Client: The target is the sterol-binding domain protein from Kangiella.

Target sequence: MNTAKLINKPTVFIQEIGQQILQPKNLGQLVTTLPKGVNVRLIQWVLNNRLLPQLTGQEFKYLEGRQLAIEIKDARLIVIIGYSSSRLCCYDLLNGTKNQEYRYDATLSIDTLCAIELMQQTVDPDTLFFQRKLSIRGDTELAHHVKNTLDTLPSEVIPNIVRQIMSVYARTLKGS

Starting binder: DDEDDIELLKILEAQMEFIIDELEKILEFLKSQPKSEKIKEMIKFVELLKMFIEQMKHEIQSELEELQQ

In silico complex, binder last:
């Protein structure tokens, strides 16, 4: 017992280092180390090949000509998206704060654990809005459309393997 | 434009392969550690993430084959 505890000192430090790497701000910083042109195109590819085919194709048309910022606050990530030519567009991925380059017609803001709960559908979007854990600011009509989209997304939008990944990740964040 | 798409998909495929290789190295390291509940959960997380990246790579490869025909 006690001898095994002393031998495991490096293991405890390794576990703590692994926990630090997996913190949202560190993963957000890691995601942005790739060149922006590649990161943006990867996000756009994922949106159009994983997300959009699960939908009827009209759920995001209201974004045409508009710029929606999705902010994961604790990860310091801001994704700027739109819609053009029947496809979702990713205009930029920012680490830190908004810049002056974009109009930001609306901004959806959430922390990582709340975003996971929303994707797992273990919490209702209206509950997160009421608790101020999910917020949207900007153009009133656009904000209404975004809220309606969140309320009506079908459960199969998130693939089961992504659900499993997010579930395990949420447990590691909550652990200790 | 098809040539630009092919070039992008090749870059994405190479990045998926690189990420998979790094995840395998991380798995080898984690599996060499004394087992704890935290280590077991980290292994499960990395295994699931590797599976997801492998699926994305296969989808990218399929799209490349379609565009190159």
């Amino acid at each position: 017992m006690n001898t095994a505890k002393l031998i495991n000192k490096p293991t405890v430090f390794i576990q703590e280092i692994g926990q630090q790497i997996l913190q949202p701000k560190n993963l957000g910083q890691l995601v942005t180390t790739l060149p922006k042109g590649v990161n943006v195109r990867l996000i756009q590819w994922v949106l159009n090949n994983r997300l959009l085919p699960q939908l009827t194709g009209q759920e995001f048309k209201y974004l045409e000509g508009r710029q929606l910022a999705i902010e994961i606050k604790d990860a310091r990530l801001i994704v700027i998206i739109g819609y053009s030519s029947s496809r979702l567009c990713c205009y930029d991925l920012l680490n830190g704060t908004k810049n002056q380059e974009y109009r930001y017609d609306a901004t959806l803001s959430i922390d990582t654990l709340c975003a996971i709960e929303l994707m797992q559908q273990t919490v209702d979007p209206d509950t997160l809005f009421f608790q101020r854990k999910l917020s949207i600011r900007g153009d009133t009509e656009l904000a209404h459309h975004v809220k309606n989209t969140l309320d009506t997304l079908p459960s199969e939008v998130i693939p089961n393997i992504v659900r499993q990944i997010m579930s395990v990740y949420a447990r590691t964040l909550k652990g200790s | 434009d098809d040539e630009d798409d092919i070039e992008l998909l090749k870059i994405l495929e190479a990045q998926m392969e690189f990420i998979i290789d790094e995840l395998e190295k991380i798995l080898e390291f984690l599996k060499s550690q004394p087992k704890s509940e935290k280590i077991k959960e980290m292994i499960k997380f990395v295994e699931l993430l590797k599976m997801f990246i492998e699926q994305m790579k296969h989808e990218i490869q399929s799209e490349l084959e379609e565009l190159q025909q």

Consultant: All the structures and binding outcomes we discuss are computed, and none has been measured.

Client: The first step is E59D, in the binder's second helix. What happens?

Consultant: The starting design has no reliable pose, so E59 has no known partner. With the edit, the prediction is essentially unchanged. The shorter acid still leaves the binder without a definite placement, and the starting design remains the template.

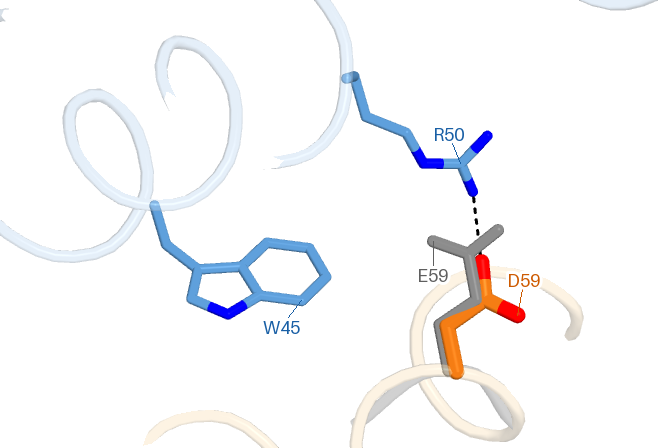
E59D near target W45 and R50, with the old side chain in gray, the new one in orange and target residues in blue. Each close-up shows one of several predicted models, with close polar atoms joined by dashes; a bond that most other predictions lack is treated as absent in the text.

Client: Next come L12I in the first helix and Q33K in the connecting loop, neither with any established contact. How do they fare?

Consultant: The modelled interface improves, and this becomes the template. I12 rests against target W45, while K33 lies against target I14 and Q15 and hydrogen-bonds to the I14 backbone. A branched hydrocarbon suits an aromatic ring, and lysine offers both a greasy stem and a donor tip. Either edit could be responsible.

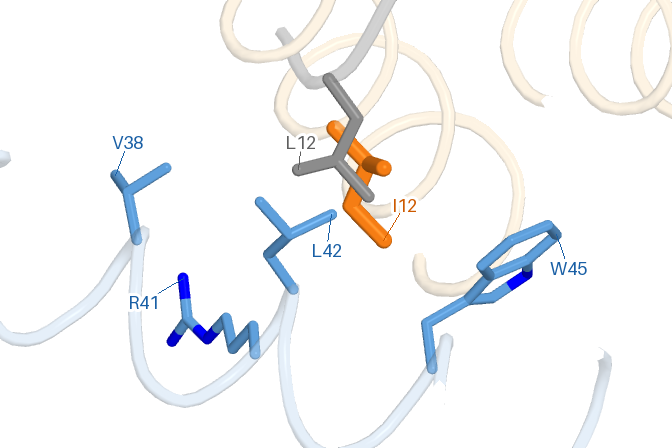
L12I beside target V38, R41, L42 and W45.

Client: What about F29G with I60V? Binder F29, in the first helix, lies against target G18, and I60, in the second, against target W45.

Consultant: The pair comes out ahead in the prediction and is carried forward. G29 has no lasting contact, while V60 still meets target W45. Shedding bulk may let the helices settle more comfortably onto the target, though the two edits cannot be judged separately.

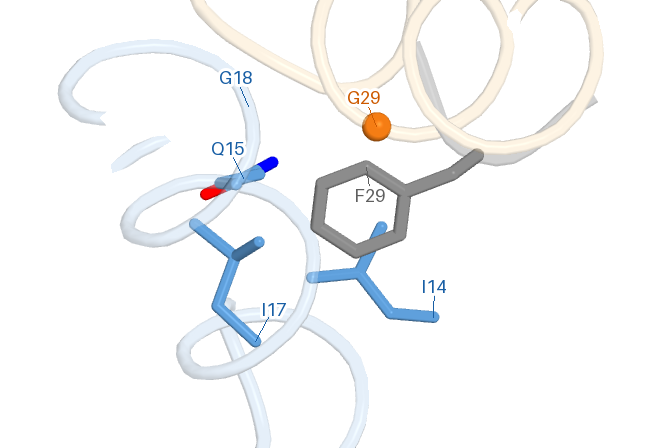
F29G opposite target I14, Q15, I17 and G18.

Client: Now E41K and F45Y, both in the second helix. Binder E41 forms a salt bridge with target R171, and binder F45 nestles among target L22, I165 and Y169.

Consultant: The modelled interface deteriorates sharply, and no reliable pose remains. Lysine would face a like charge, and tyrosine would push a hydroxyl into a largely nonpolar site. Both are plausible causes. The template stays.

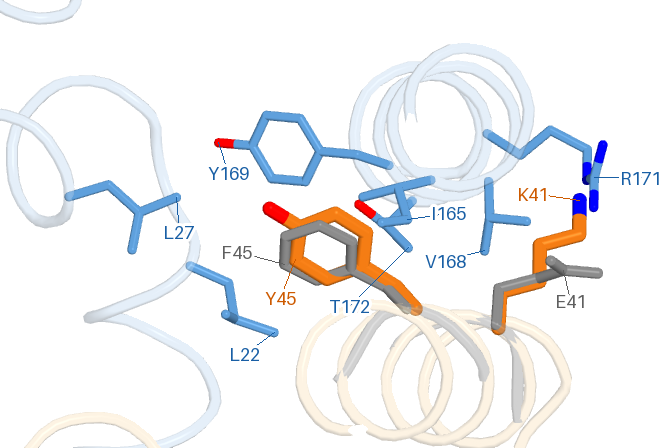
F45Y and E41K laid onto the earlier design's pose, near target L22, I165, Y169 and R171.

Client: Suppose F45Y comes with K33R instead. In this template, loop residue K33 has no consistent partner, and F45 has the same hydrophobic neighbours.

Consultant: That falls far behind in the prediction, again without a dependable pose. Suspicion turns to the tyrosine, which both steps share, although it has not been tested alone. Neither edit is kept.

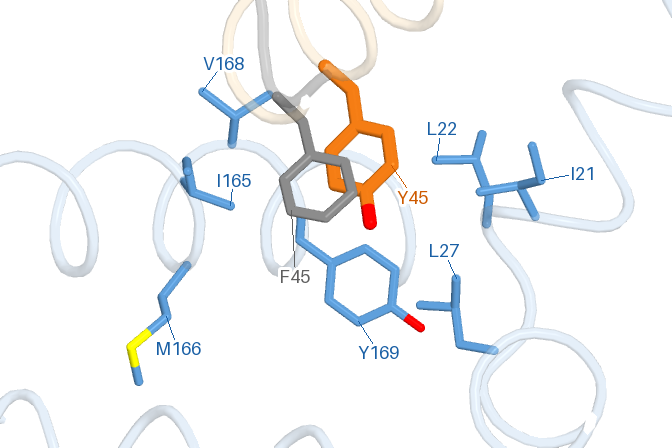
F45Y among target L22, I165, V168 and Y169.

Client: And F45I alone, replacing the ring that sits against target L22, I165 and Y169?

Consultant: The modelled interface deteriorates severely, and the binder loses its placement. Here the position is isolated. Isoleucine is hydrophobic too, so greasiness is evidently insufficient. The site probably needs the reach and flat shape of phenylalanine, which stays.

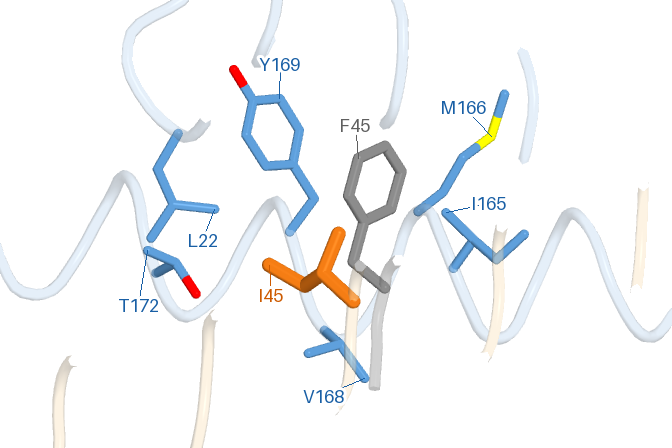
F45I near target L22, I165, V168 and Y169.

Client: The next step combines F45Y with E59D. Binder F45 occupies that same site, and E59 now has a salt bridge to target R50.

Consultant: It comes out far behind in the prediction, with no trustworthy pose, and is dropped. Tyrosine has now fared alike with different companions. My inference is that the site tolerates its extra hydroxyl poorly, which would mask any effect of E59D.

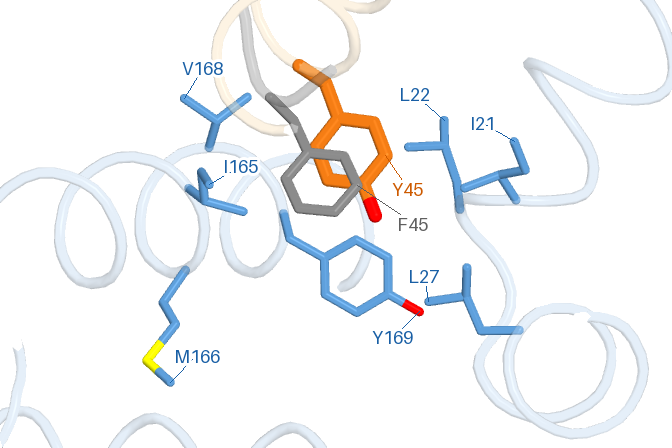
F45Y surrounded by target I21, L22, I165 and Y169.

Client: What does F18T do? That first-helix ring leans on L34, in a target loop.

Consultant: The modelled interface deteriorates, though less drastically. T18 makes no sustained contact. Threonine is probably too short and polar to cover the leucine as the ring does, so the template keeps F18.

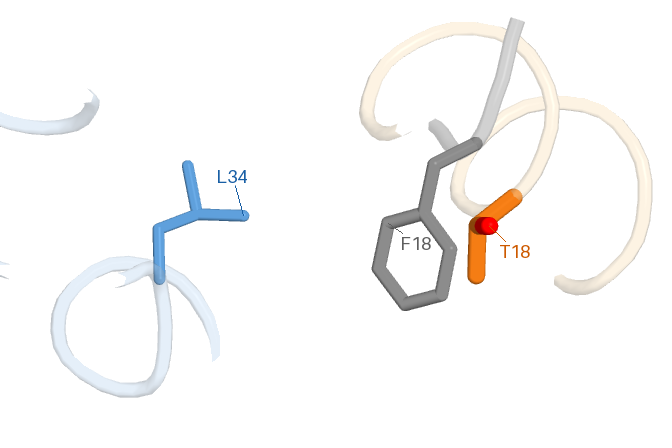
F18T opposite target L34.

Client: Now E59D by itself, shortening the acid that pairs with target R50.

Consultant: This comes out ahead in the prediction and joins the template. D59 retains the salt bridge. Aspartate has fewer rotatable bonds, so it may hold the charge in place at less cost, but the contacts alone do not explain the gain. The same edit made no difference in the starting design, perhaps because there was no settled pose to refine.

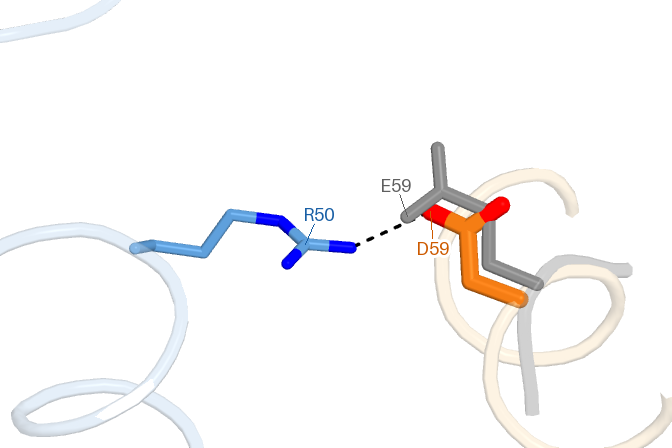
E59D beside target R50.

Client: How about S62K? That serine in the second helix has no regular contact with the target.

Consultant: The modelled interface is about the same. K62 finds no partner either, so this position probably lies outside the contact surface. S62 is retained.

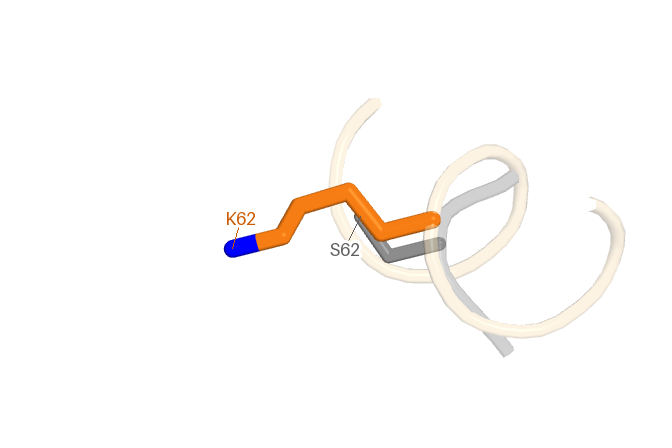
S62K, with no target residue close enough to be drawn.

Client: Next are F45T and E63D. Binder F45 sits against target L22, I165 and Y169, while E63, near the end of the second helix, grazes target W45.

Consultant: The prediction puts this far behind the template, with no reliable pose. Small, polar threonine would leave much of the hydrophobic site unfilled. That fits the other replacements of F45, but E63D may contribute too. Both are discarded.

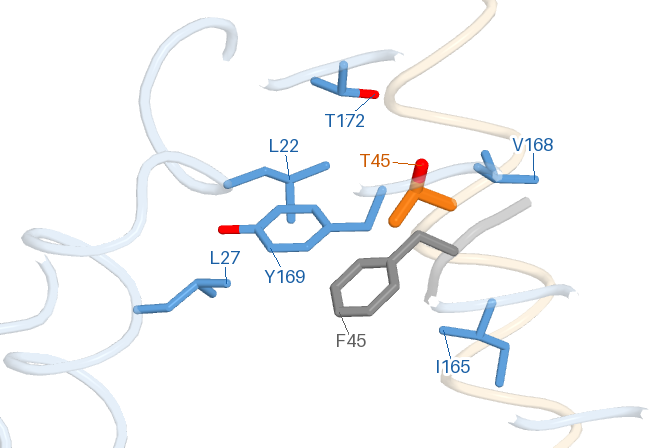
F45T near target L22, I165, V168 and Y169.

Client: What of I11T, where the first helix touches target V38?

Consultant: The prediction hardly moves. T11 still lies against target V38, presumably because threonine keeps a branched shape and a methyl group. With no clear gain, the template keeps I11.

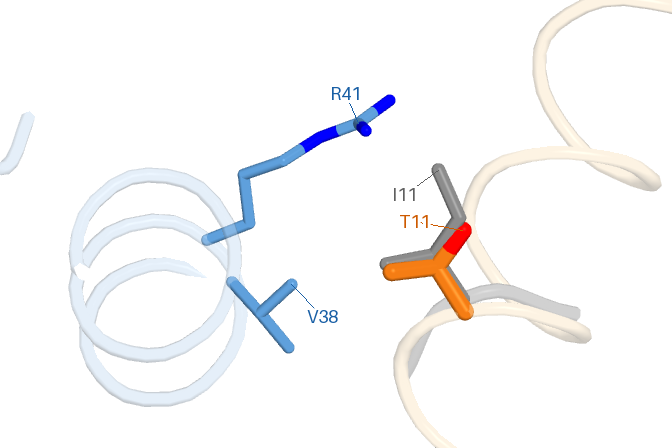
I11T next to target V38 and R41.

Client: Then F45L with D59W. The ring meets target L22, I165 and Y169, and the aspartate pairs with target R50.

Consultant: The modelled interface deteriorates greatly, leaving no credible pose. Leucine lacks the ring's broad face, and tryptophan cannot form a salt bridge. With both interactions altered together, the loss cannot be apportioned. The template is unchanged.

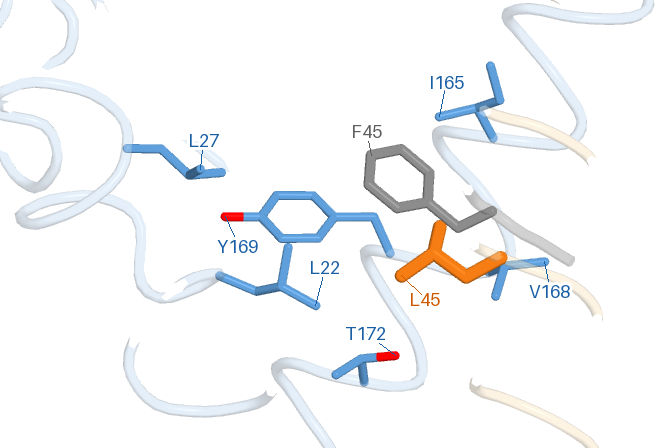
F45L among target L22, I165, V168 and Y169.

Client: What follows from K38L? This binder lysine, early in the second helix, only brushes target Q19, T172, G175 and S176.

Consultant: The design lands far behind in the prediction and is set aside. L38 does settle against target Q19 and T172, but binder E41 stops packing against target R171, and binder V46 loses target L22. Leucine may suit this polar rim poorly and shift the helix. A closer local contact can come at the expense of others.

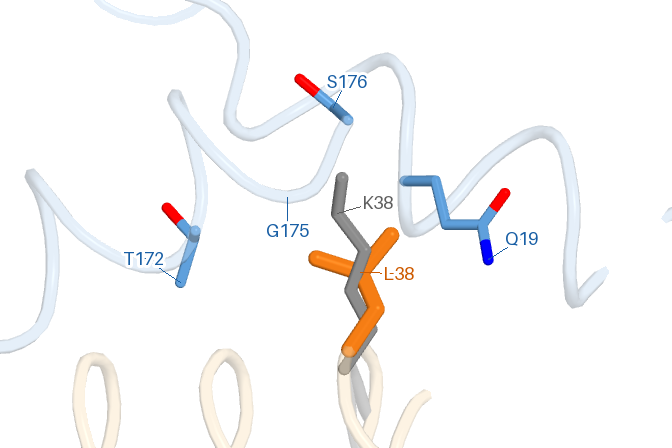
K38L facing target Q19, T172, G175 and S176.

Client: Now I11E and K33H. Binder I11 rests on target V38, and K33 lightly touches target I14 and G18.

Consultant: The modelled interface deteriorates markedly, so neither is adopted. E11 scarcely reaches target V38, while H33 lies against target I14. Elsewhere, binder S36 hydrogen-bonds to target Q15, binder I39 meets that same glutamine, and binder M56 meets target V46. However, binder F18, E41 and M42 lose their packing against target L34, R171 and T172, respectively. The binder seems to shift. A charge beside valine could be the cause, but so could the histidine.

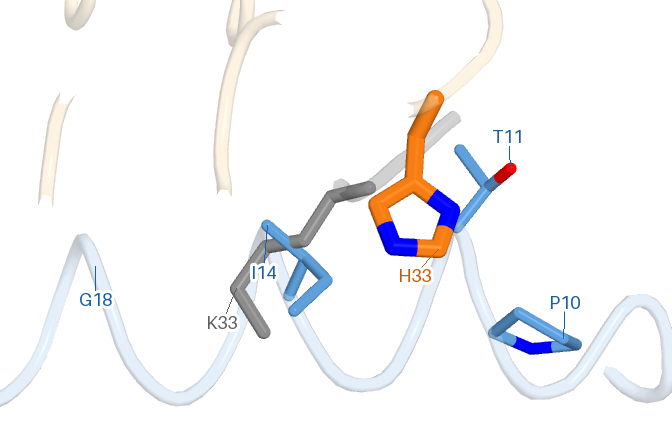
K33H near target P10, T11, I14 and G18.

Client: And L49E? That second-helix leucine makes only glancing contact with target I165.

Consultant: It trails far behind in the prediction, and the pose is no longer reliable. Despite its light contact, L49 sits a helical turn from binder F45, facing a hydrophobic surface. A carboxylate there would probably lose water without finding a partner. Leucine stays.

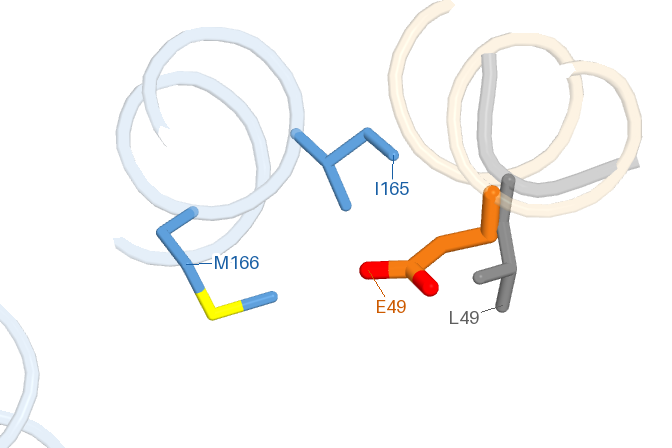
L49E laid onto the earlier design's pose, near target I165 and M166.

Client: What about E63K, at the glutamate that skims target W45?

Consultant: The modelled interface deteriorates heavily, and E63 is kept. K63 has no persistent contact, but losing so faint a touch hardly explains the result. Charge reversal may be unfavorable near a target helix carrying R41 and R50, though that is conjecture.

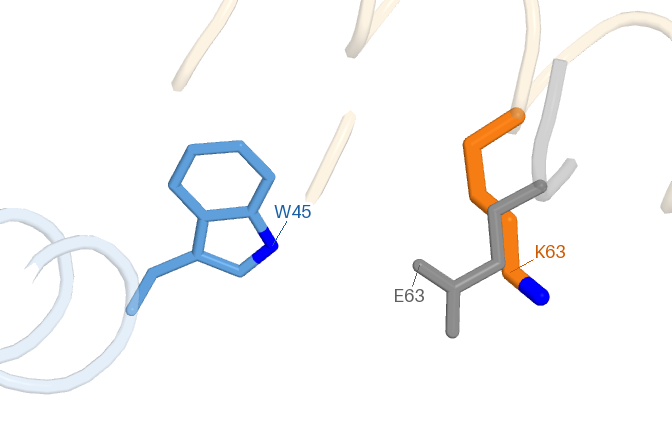
E63K near target W45.

Client: Now E41D. Binder E41 lies along target R171 and forms a salt bridge with it.

Consultant: The modelled interface improves, and the edit is carried forward. D41 keeps both the packing and the salt bridge, and binder M56 gains contact with target V46. The shorter acid may let the second helix seat more closely along its length.

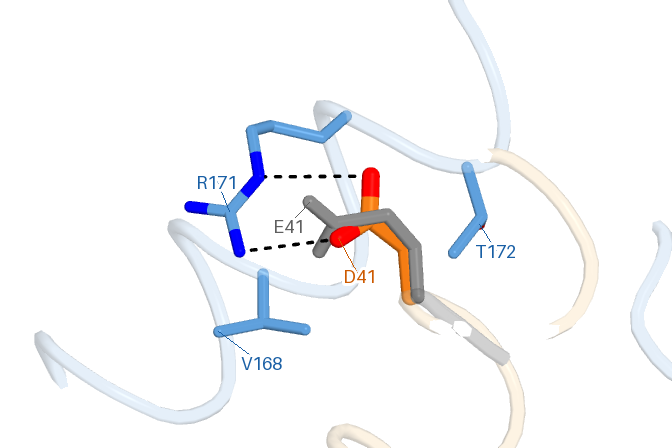
E41D beside target V168, R171 and T172.

Client: Which design is best overall?

Consultant: That last one, carrying L12I, F29G, Q33K, E41D, E59D and I60V. It comes out far ahead of the start in the prediction, with a confidently modelled interface.

Final binder: DDEDDIELLKIIEAQMEFIIDELEKILEGLKSKPKSEKIKDMIKFVELLKMFIEQMKHDVQSELEELQQ

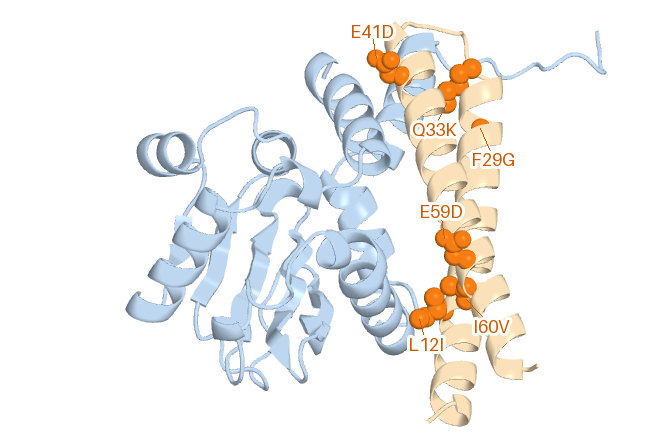
The whole final complex, with the target in pale blue, the binder in pale orange and side chains that differ from the start as orange spheres.

Client: So what does this target want from a binder?

Consultant: The predictions favor a hydrophobic centre with acids at its edges. Binder F45 is the clearest requirement, fitting against target L22, I165, V168 and Y169. Every design replacing it loses its pose, although only isoleucine is tested alone. Around it, binder M42, V46, L48 and F52 extend the nonpolar surface, and L49 appears to need to stay uncharged.

Binder I12, M16, M56 and V60 cover target W45, while F18 supplies a large hydrophobic side chain for target L34. Several of these supporting residues are never varied, so their roles are inferred from contacts. At the edges, the predictions favor aspartate at binder positions 41 and 59, paired with target R171 and R50.

Binder position 62 tolerates lysine, and position 11 tolerates threonine. The predictions argue against shrinking F45 or adding a hydroxyl to it, putting a small polar residue at 18 or an acid at 49, replacing K38 with leucine, and reversing the charge of E63.